# Reshaping a nanobody against a transposase

A leucine on one of the target's helices lay at the center of the site, with the nanobody's loops and framework gathered around it. The target was an IS116/IS110/IS902 family transposase from Actinomycetes.

Target sequence: MQLQDNHQQLRTLANHAAPGLQELPGIGPVAAAIIVCAYSQAGRIRSEAAFAALGGVAPIPASSGNTTRHRLSRAGDRQLNRAFDIIVRTRMISDPTTRTYVARRTAEGMTTRETRRCLKRYVCRSVFRHLQAAA

Starting nanobody: EVQLVESGGGLVQPGGSLRLSCTASGMSFSLYLEGWYRQAPGNQRELAATIVSGSRTFYADSVKGRFTISRDKNTVYLQMNSLKPEDTAVYYCHLFVISRRLGFSTYWGQGTQVTVSS

The two are predicted to dock like this:
């Protein structure tokens, strides 16, 4: 199997599992597959906060050393977090709405890392709402 | 190292049933998708059923309600009921394994012929 054929097959599988997810900006077949697998493997995810915790994007209080000692930490955790990073990076390059947002936050004095963190939370919320609607 | 071993194809009459099996060996999986594809002569290979990380299942409209994909231990099954001549095809077991570094590996079984003859 060639890599290109594998991507098309993965696109088909992910569309079966989460119709329309790949229509969201920056979500390709690999990212969609990771999202669907992590969501399915984690069992029943009932809230945005739980999904954010699974993806490692939940806010962490700056002054607490033990607020995240129990995370939904498995192989899906790290892959889901990286999938969100890829989506954000792709949007920052090619999505006009995201580029406008980044320009505004930069003018407000936010660092690129802070802005990416905010975008990751937004992507996570958007993806979770999509998965909920498709269920 | 990962090997997919399929079985269960054959000849059946319309309305009959078959159960396909696909046993995976050689790997411990973290995130994976398993599927059964089918290919009739002269057509492109099409997805019939998917099971996502041993949990959520999804079906093509043409087989929904008649086929059931499931997983037990290292074996994925496709239970095919109420078979129609249109289900005649080579059925392929397929596995995507998503690695910890966002790569993936894919594996195919050899294919098993299912023939529904009136």
């Amino acid at each position: 199997m060639q890599l290109q054929d594998n991507h098309q097959q993965l696109r088909t599988l992910a569309n079966h599992a989460a119709p329309g997810l790949q229509e969201l900006p920056g979500i390709g077949p690999v990212a969609a597959a990771i999202i669907v697998c992590a969501y399915s493997q984690a069992g029943r995810i009932r809230s945005e906060a739980a999904f954010a915790a699974l993806g490692g994007v939940a806010p962490i209080p700056a002054s607490s050393g033990n607020t995240t000692r129990h995370r939904l930490s498995r192989a899906g955790d790290r892959q889901l977090n990286r999938a969100f990073d890829i989506i954000v990076r792709t949007r920052m390059i090619s999505d006009p709405t995201t580029r406008t947002y980044v320009a505004r936050r930069t003018a407000e004095g936010m660092t690129t890392r802070e802005t990416r963190r905010c975008l990751k939370r937004y992507v996570c919320r958007s993806v979770f709402r999509h998965l909920q609607a498709a269920a | 190292e990962v090997q997919l071993v399929e079985s269960g194809g054959g000849l059946v009459q319309p309305g009959g049933s078959l159960r396909l099996s696909c046993t995976a060996s050689g790997m411990s999986f973290s995130l994976y998708l398993e599927g059964w594809y089918r290919q009739a002569p002269g057509n492109q290979r099409e997805l019939a059923a998917t099971i996502v990380s041993g949990s959520r299942t999804f079906y093509a409209d043409s087989v929904k309600g008649r086929f059931t994909i499931s997983r037990d231990k290292n074996t994925v099954y496709l239970q095919m009921n109420s078979l129609k001549p249109e289900d005649t095809a080579v059925y392929y077991c397929h596995l995507f394994v998503i690695s910890r570094r966002l790569g993936f590996s894919t594996y195919w079984g050899q294919g098993t012929q299912v023939t529904v003859s009136s």

Nothing was measured: the structures, and the effect of every replacement, came from a predictive model. Residues were numbered sequentially along each chain, without an antibody scheme.

That leucine, L13, formed a hydrophobic surface with the target's L10, V30, I34, V36 and C37, bordered by polar residues such as N6, Q9, Q41 and Q79. Each round altered the best binder so far, the current lead.

## Round 1: S30→I, L31→V, R56→N, F104→Y

In the starting binder, the S30 backbone hydrogen-bonded to target Q41. L31 rested on target C37, G76 and Q79, R56 on S40, and F104 on N6, H7, L10 and V30.

The prediction hardly moved, and the starting design stayed. N56 and Y104 made hydrogen bonds to the target backbone at A17 and H7, but the bond to Q41 vanished, so gains and losses may have canceled.

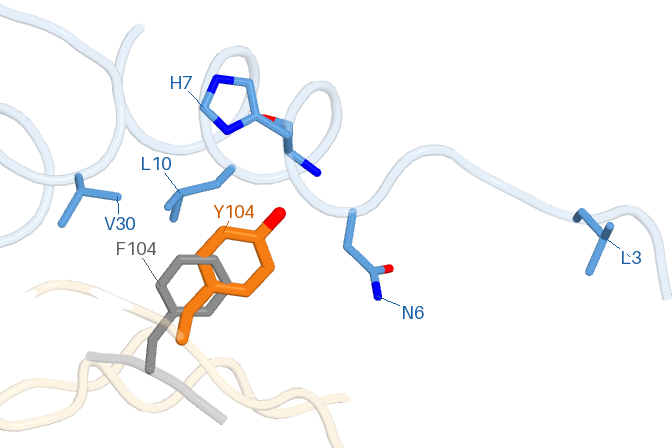
F104→Y, with the old side chain gray, the new one orange, and target residues including N6, H7 and L10 blue. Dashes in these pictures mark polar contacts in a single prediction; the text follows the consensus of the predictions, so the two can differ.

## Round 2: Y32→F, V52→F, F58→Y

Binder Y32 only grazed target C37. In CDR2, V52 sat against target V36, C37 and S40, and F58 against H16 and A17.

This design came out ahead in the prediction and became the current lead. F52 spanned target L13, A17, V36 and C37, while Y58 kept H16 and F32 remained peripheral. A larger ring bridging two helices plausibly helped, though it was not tested alone.

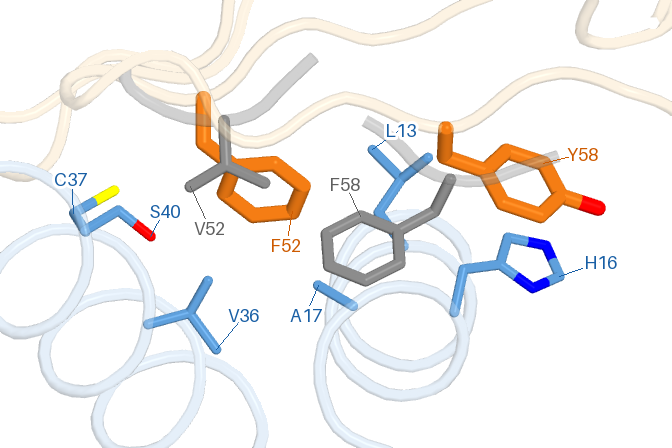
V52→F and F58→Y beside target L13, H16, A17, V36 and C37.

## Round 3: F96→W, F104→I

Both CDR3 rings touched target L10, with F96 also covering Q9 and L13, and F104 covering N6, H7 and V30.

The model rated the variant less likely to bind, and it was dropped. W96 added target N6, but I104 lost N6 and H7. Either tryptophan's bulk or isoleucine's shorter, branched shape could have been responsible.

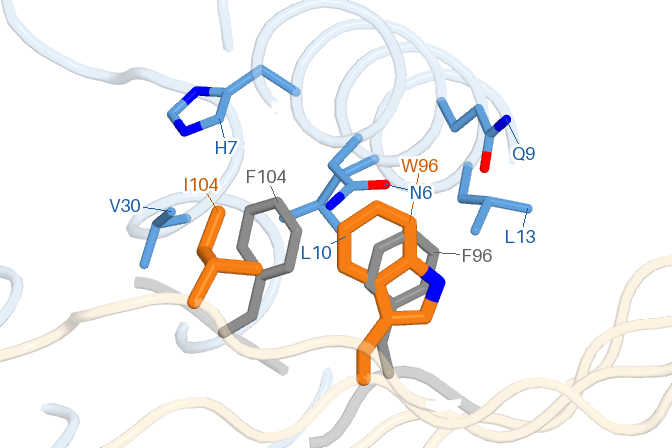
F96→W and F104→I with target N6, H7, L10 and L13.

## Round 4: L31→I, R56→V, F96→L

Binder L31 lay on target I34, C37 and Q79, R56 hydrogen-bonded to the A17 backbone, and F96 covered Q9, L10 and L13.

The combination fell far behind in the prediction and was discarded. The model could not place the nanobody reliably, leaving no contacts to explain why.

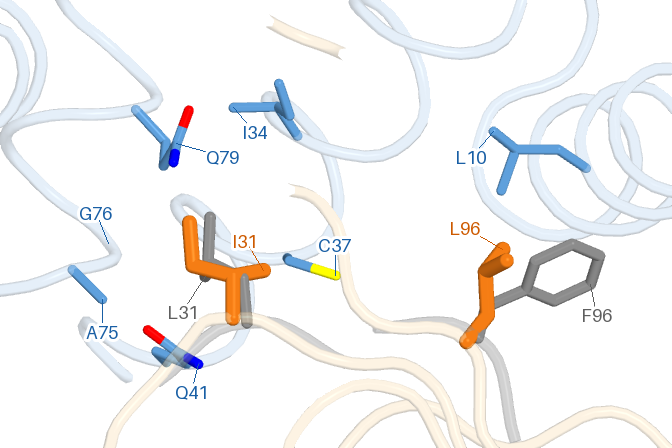
L31→I and F96→L with target L10, I34, C37 and Q79.

## Round 5: G54→Q, F96→T

Binder G54 skirted target S40 and Q41, while F96 pressed against Q9, L10 and L13.

Predicted binding was about as likely as before, so the current lead stood. Q54 found no stable partner, and T96 merely brushed target L10. Apparently the ring at 96 was dispensable here, so its loss alone was unlikely to explain round 4.

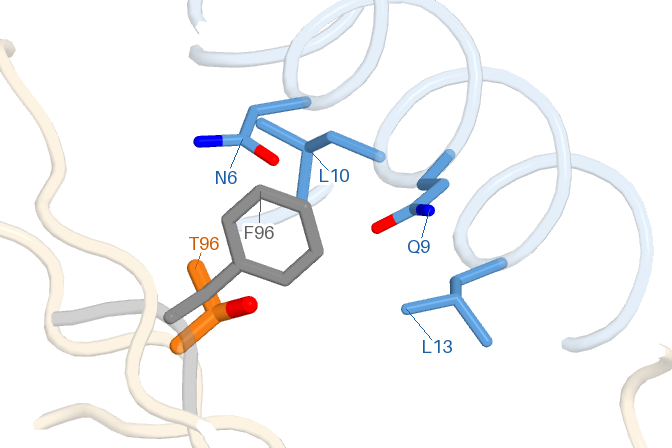
F96→T facing target N6, Q9, L10 and L13.

## Round 6: L31→T, F32→M

In CDR1, L31 contacted target I34, C37 and Q79, and F32 scarcely reached C37.

The variant drew level in the prediction and was not kept. T31 gave up target I34 but hydrogen-bonded to Q79, perhaps an even trade, while M32 stayed marginal.

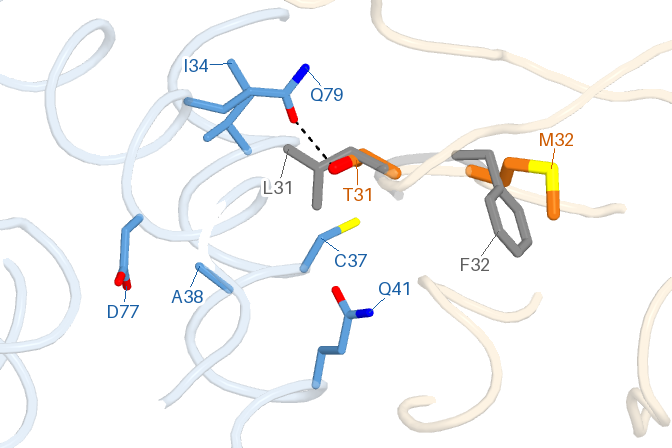
L31→T and F32→M near target I34, C37 and Q79.

## Round 7: T50→W, F52→L

Binder T50 leaned on target L13, and F52 bridged L13, A17, V36 and C37.

By the model, this pair made binding less likely, and the current lead remained. W50 still met only target L13, and L52 retained just V36. Losing the bridge was a likely cost, although the tryptophan may have contributed.

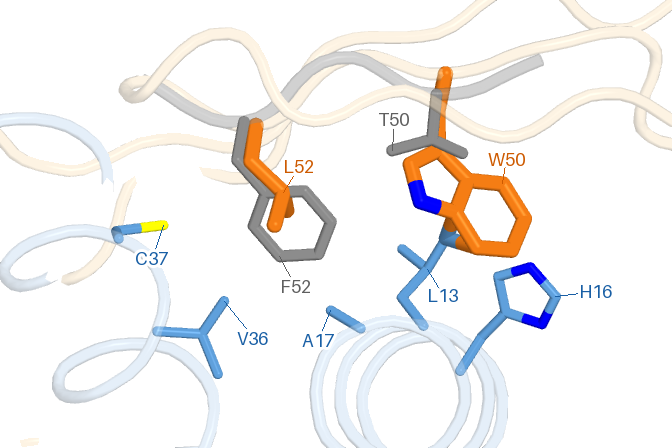
T50→W and F52→L against target L13, A17, V36 and C37.

## Round 8: F52→W, S99→D, F104→L

Binder F52 lay between target L13 and V36, S99 skimmed Q79, and F104 covered N6, H7, L10 and V30.

The model saw little difference, and nothing was carried forward. W52 extended to target A14 and A33, the D99 backbone bonded to Q79, and L104 lost V30. Position 52 seemed to have room for a larger aromatic, without evident benefit in this combination.

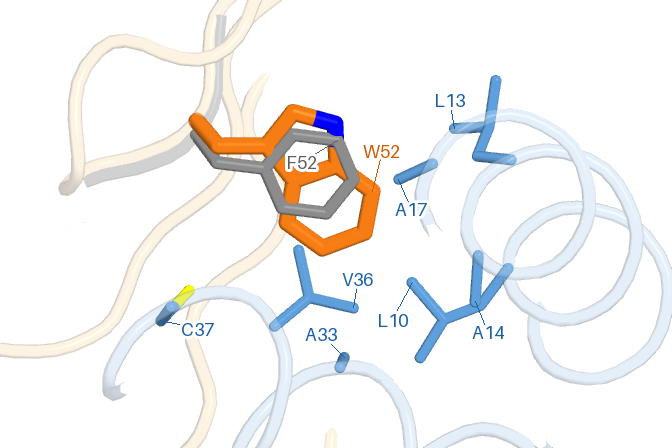
F52→W among target L13, A14, A17, A33, V36 and C37.

## Round 9: L102→R, F104→Y

Binder L102 made glancing contact with target V30 and R82, near where F104 sat on N6, H7, L10 and V30.

The result was neither ahead nor behind in the prediction, leaving the current lead in place. Y104 again bonded to the backbone of target H7, while R102 made no lasting contact. That bond may have been worth little, or been offset by the arginine.

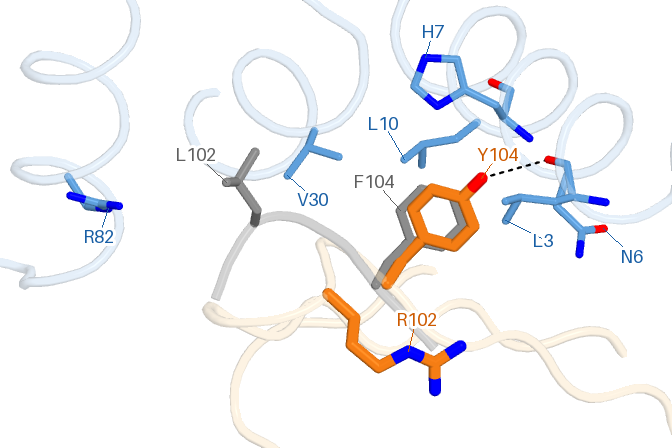
L102→R and F104→Y with target H7, L10, V30 and R82.

## Round 10: F52→L, R56→G, F96→L, G103→R

Binder F52 and F96 shared target L13, R56 held the A17 backbone, and G103 just reached V30.

The model judged this design far less likely to bind, and it was set aside. No dependable binding position emerged. Trimming several contacting side chains at once may have been too much, but the cause could not be isolated.

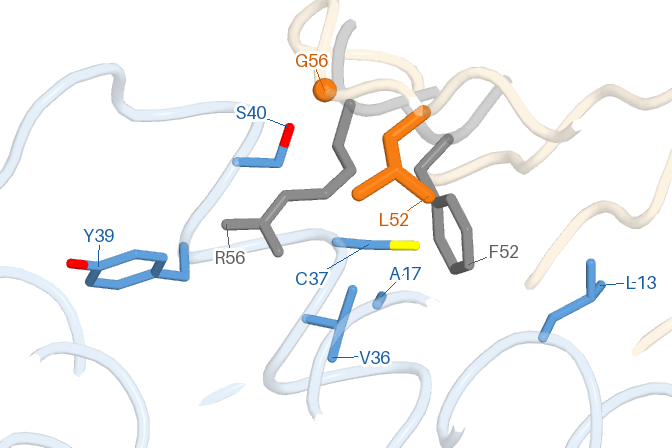
F52→L and R56→G with target L13, A17, V36 and C37.

## Round 11: S99→L, F104→L

Binder S99 lightly touched target Q79, and F104 rested on N6, H7, L10 and V30.

The predicted outcome was essentially a tie, so neither replacement was adopted. L99 remained at the fringe, and L104 kept every partner except target V30. As in round 8, leucine seemed an adequate substitute at 104.

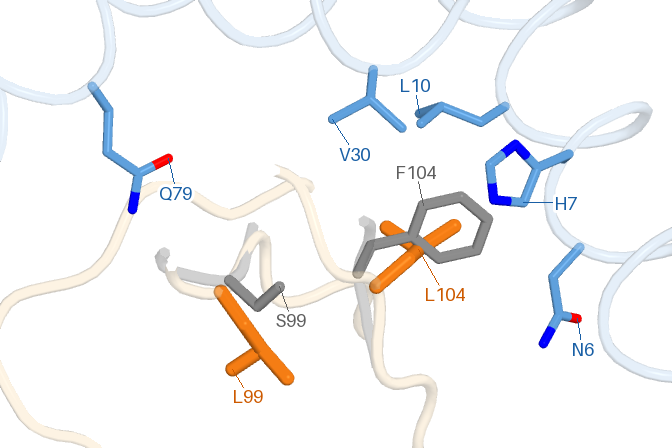
S99→L and F104→L beside target N6, H7, L10, V30 and Q79.

## Round 12: R56→F, S99→Y, R100→D, F104→Y

Binder R56 bonded to the backbone of target A17, and R100 used its own backbone to bond to target R82. S99 brushed target Q79, and F104 occupied the patch around L10.

Together, these replacements moved ahead in the prediction, giving a new current lead. F56 spread over target H16, A17 and V36, Y104 bonded to the H7 backbone, and Y99 and D100 only grazed Q79. Binder R101 sat near the likewise positive target R82. Broader packing at 56 and less positive charge in CDR3 may both have helped.

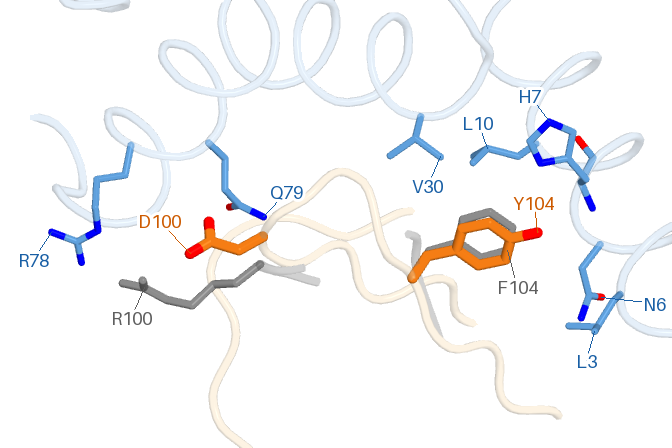
F104→Y and R100→D with target H7, L10, R78 and Q79.

## Round 13: L33→I, T106→S

Binder L33 lay against target L10 and L13, while T106 both touched and hydrogen-bonded to N6.

The variant was more likely to bind, by the model, and both replacements were kept. I33 touched target L10, L13 and A33 only lightly, S106 preserved the bond to N6, and binder H94 gained one to Q9. The thinner direct contacts did not explain the gain; the loops may have settled differently.

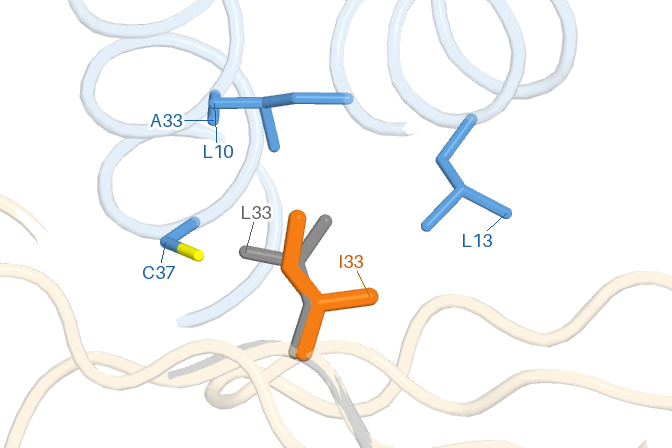
L33→I near target L10, L13, A33 and C37.

## Round 14: L31→R, L102→M

Binder L31 rested on target I34, C37 and Q79, and L102 on V30, A31 and I86.

The prediction put this design ahead, and it took over as the current lead. R31 lay along target C37 and A38, hydrogen-bonded to Q41 and Q79, and formed a salt bridge with D77. M102 added target I34, R82 and A83. Arginine's reach probably suited the polar rim, and methionine's flexibility the gap between helices, though their contributions were not separated.

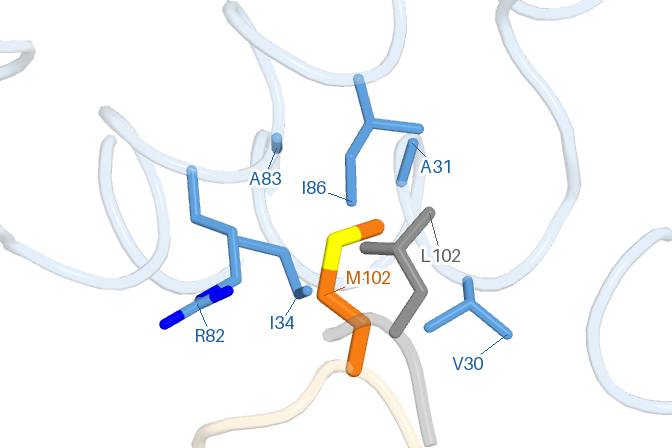
L102→M among target V30, A31, I34, R82, A83 and I86.

## Round 15: S53→Y, M102→F

Binder S53 touched target Q41, and M102 nestled among V30, A31, I34, R82, A83 and I86.

This pair came out behind in the prediction and was not retained. F102 kept the same partners and Y53 added target C37, but binder S30 and R31 lost their hydrogen bonds to Q41. The added bulk may have disturbed that polar network.

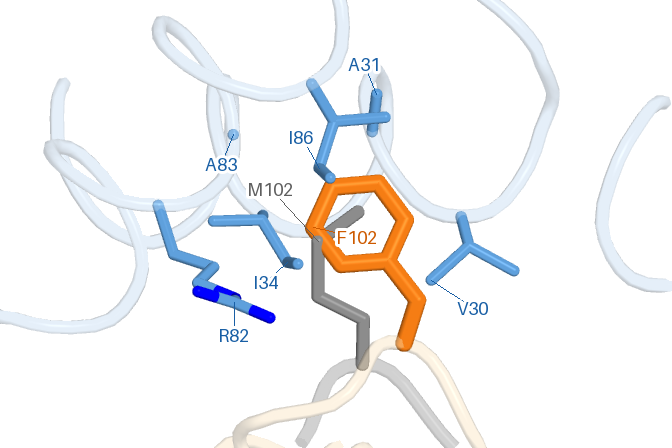
M102→F among target V30, A31, I34, R82, A83 and I86.

## What the predictions favored

The best design came from round 14 and was far more likely to bind than the start, by the model. It carried L31→R, Y32→F, L33→I, V52→F, R56→F, F58→Y, S99→Y, R100→D, L102→M, F104→Y and T106→S.

Final nanobody: EVQLVESGGGLVQPGGSLRLSCTASGMSFSRFIEGWYRQAPGNQRELAATIFSGSFTYYADSVKGRFTISRDKNTVYLQMNSLKPEDTAVYYCHLFVIYDRMGYSSYWGQGTQVTVSS

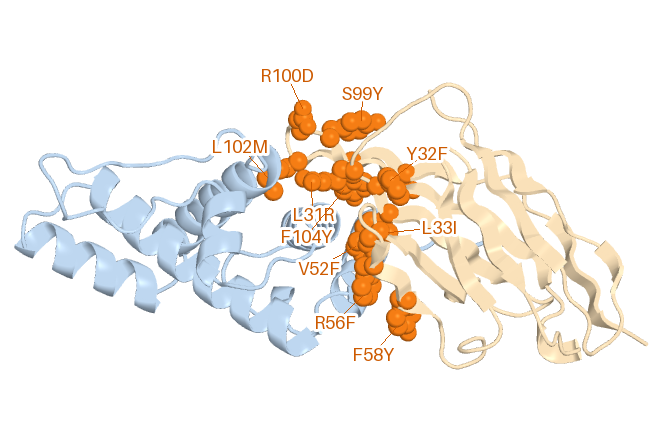
The final complex, with the target pale blue, the binder pale orange, and side chains differing from the start as orange spheres.

The predictions favored a hydrophobic center: aromatics at binder positions 52 and 56 over target L13, H16, A17, V36 and C37, and a flexible methionine at 102 between target I34 and I86. Binder F96 and Y104 covered target L10, although threonine at 96 and leucine at 104 were tolerated. At the rim, the model preferred polar partners, with binder R31 meeting target Q41, D77 and Q79, binder Y37 and H94 meeting Q9, and binder S106 meeting N6.

Because replacements always came in groups, the warnings applied to combinations. The predictions went against designs with leucine at 52 or 96, with W96 alongside I104, or with bulky rings at both 53 and 102. They favored filling the hydrophobic surface while keeping the hydrogen bonds around it intact.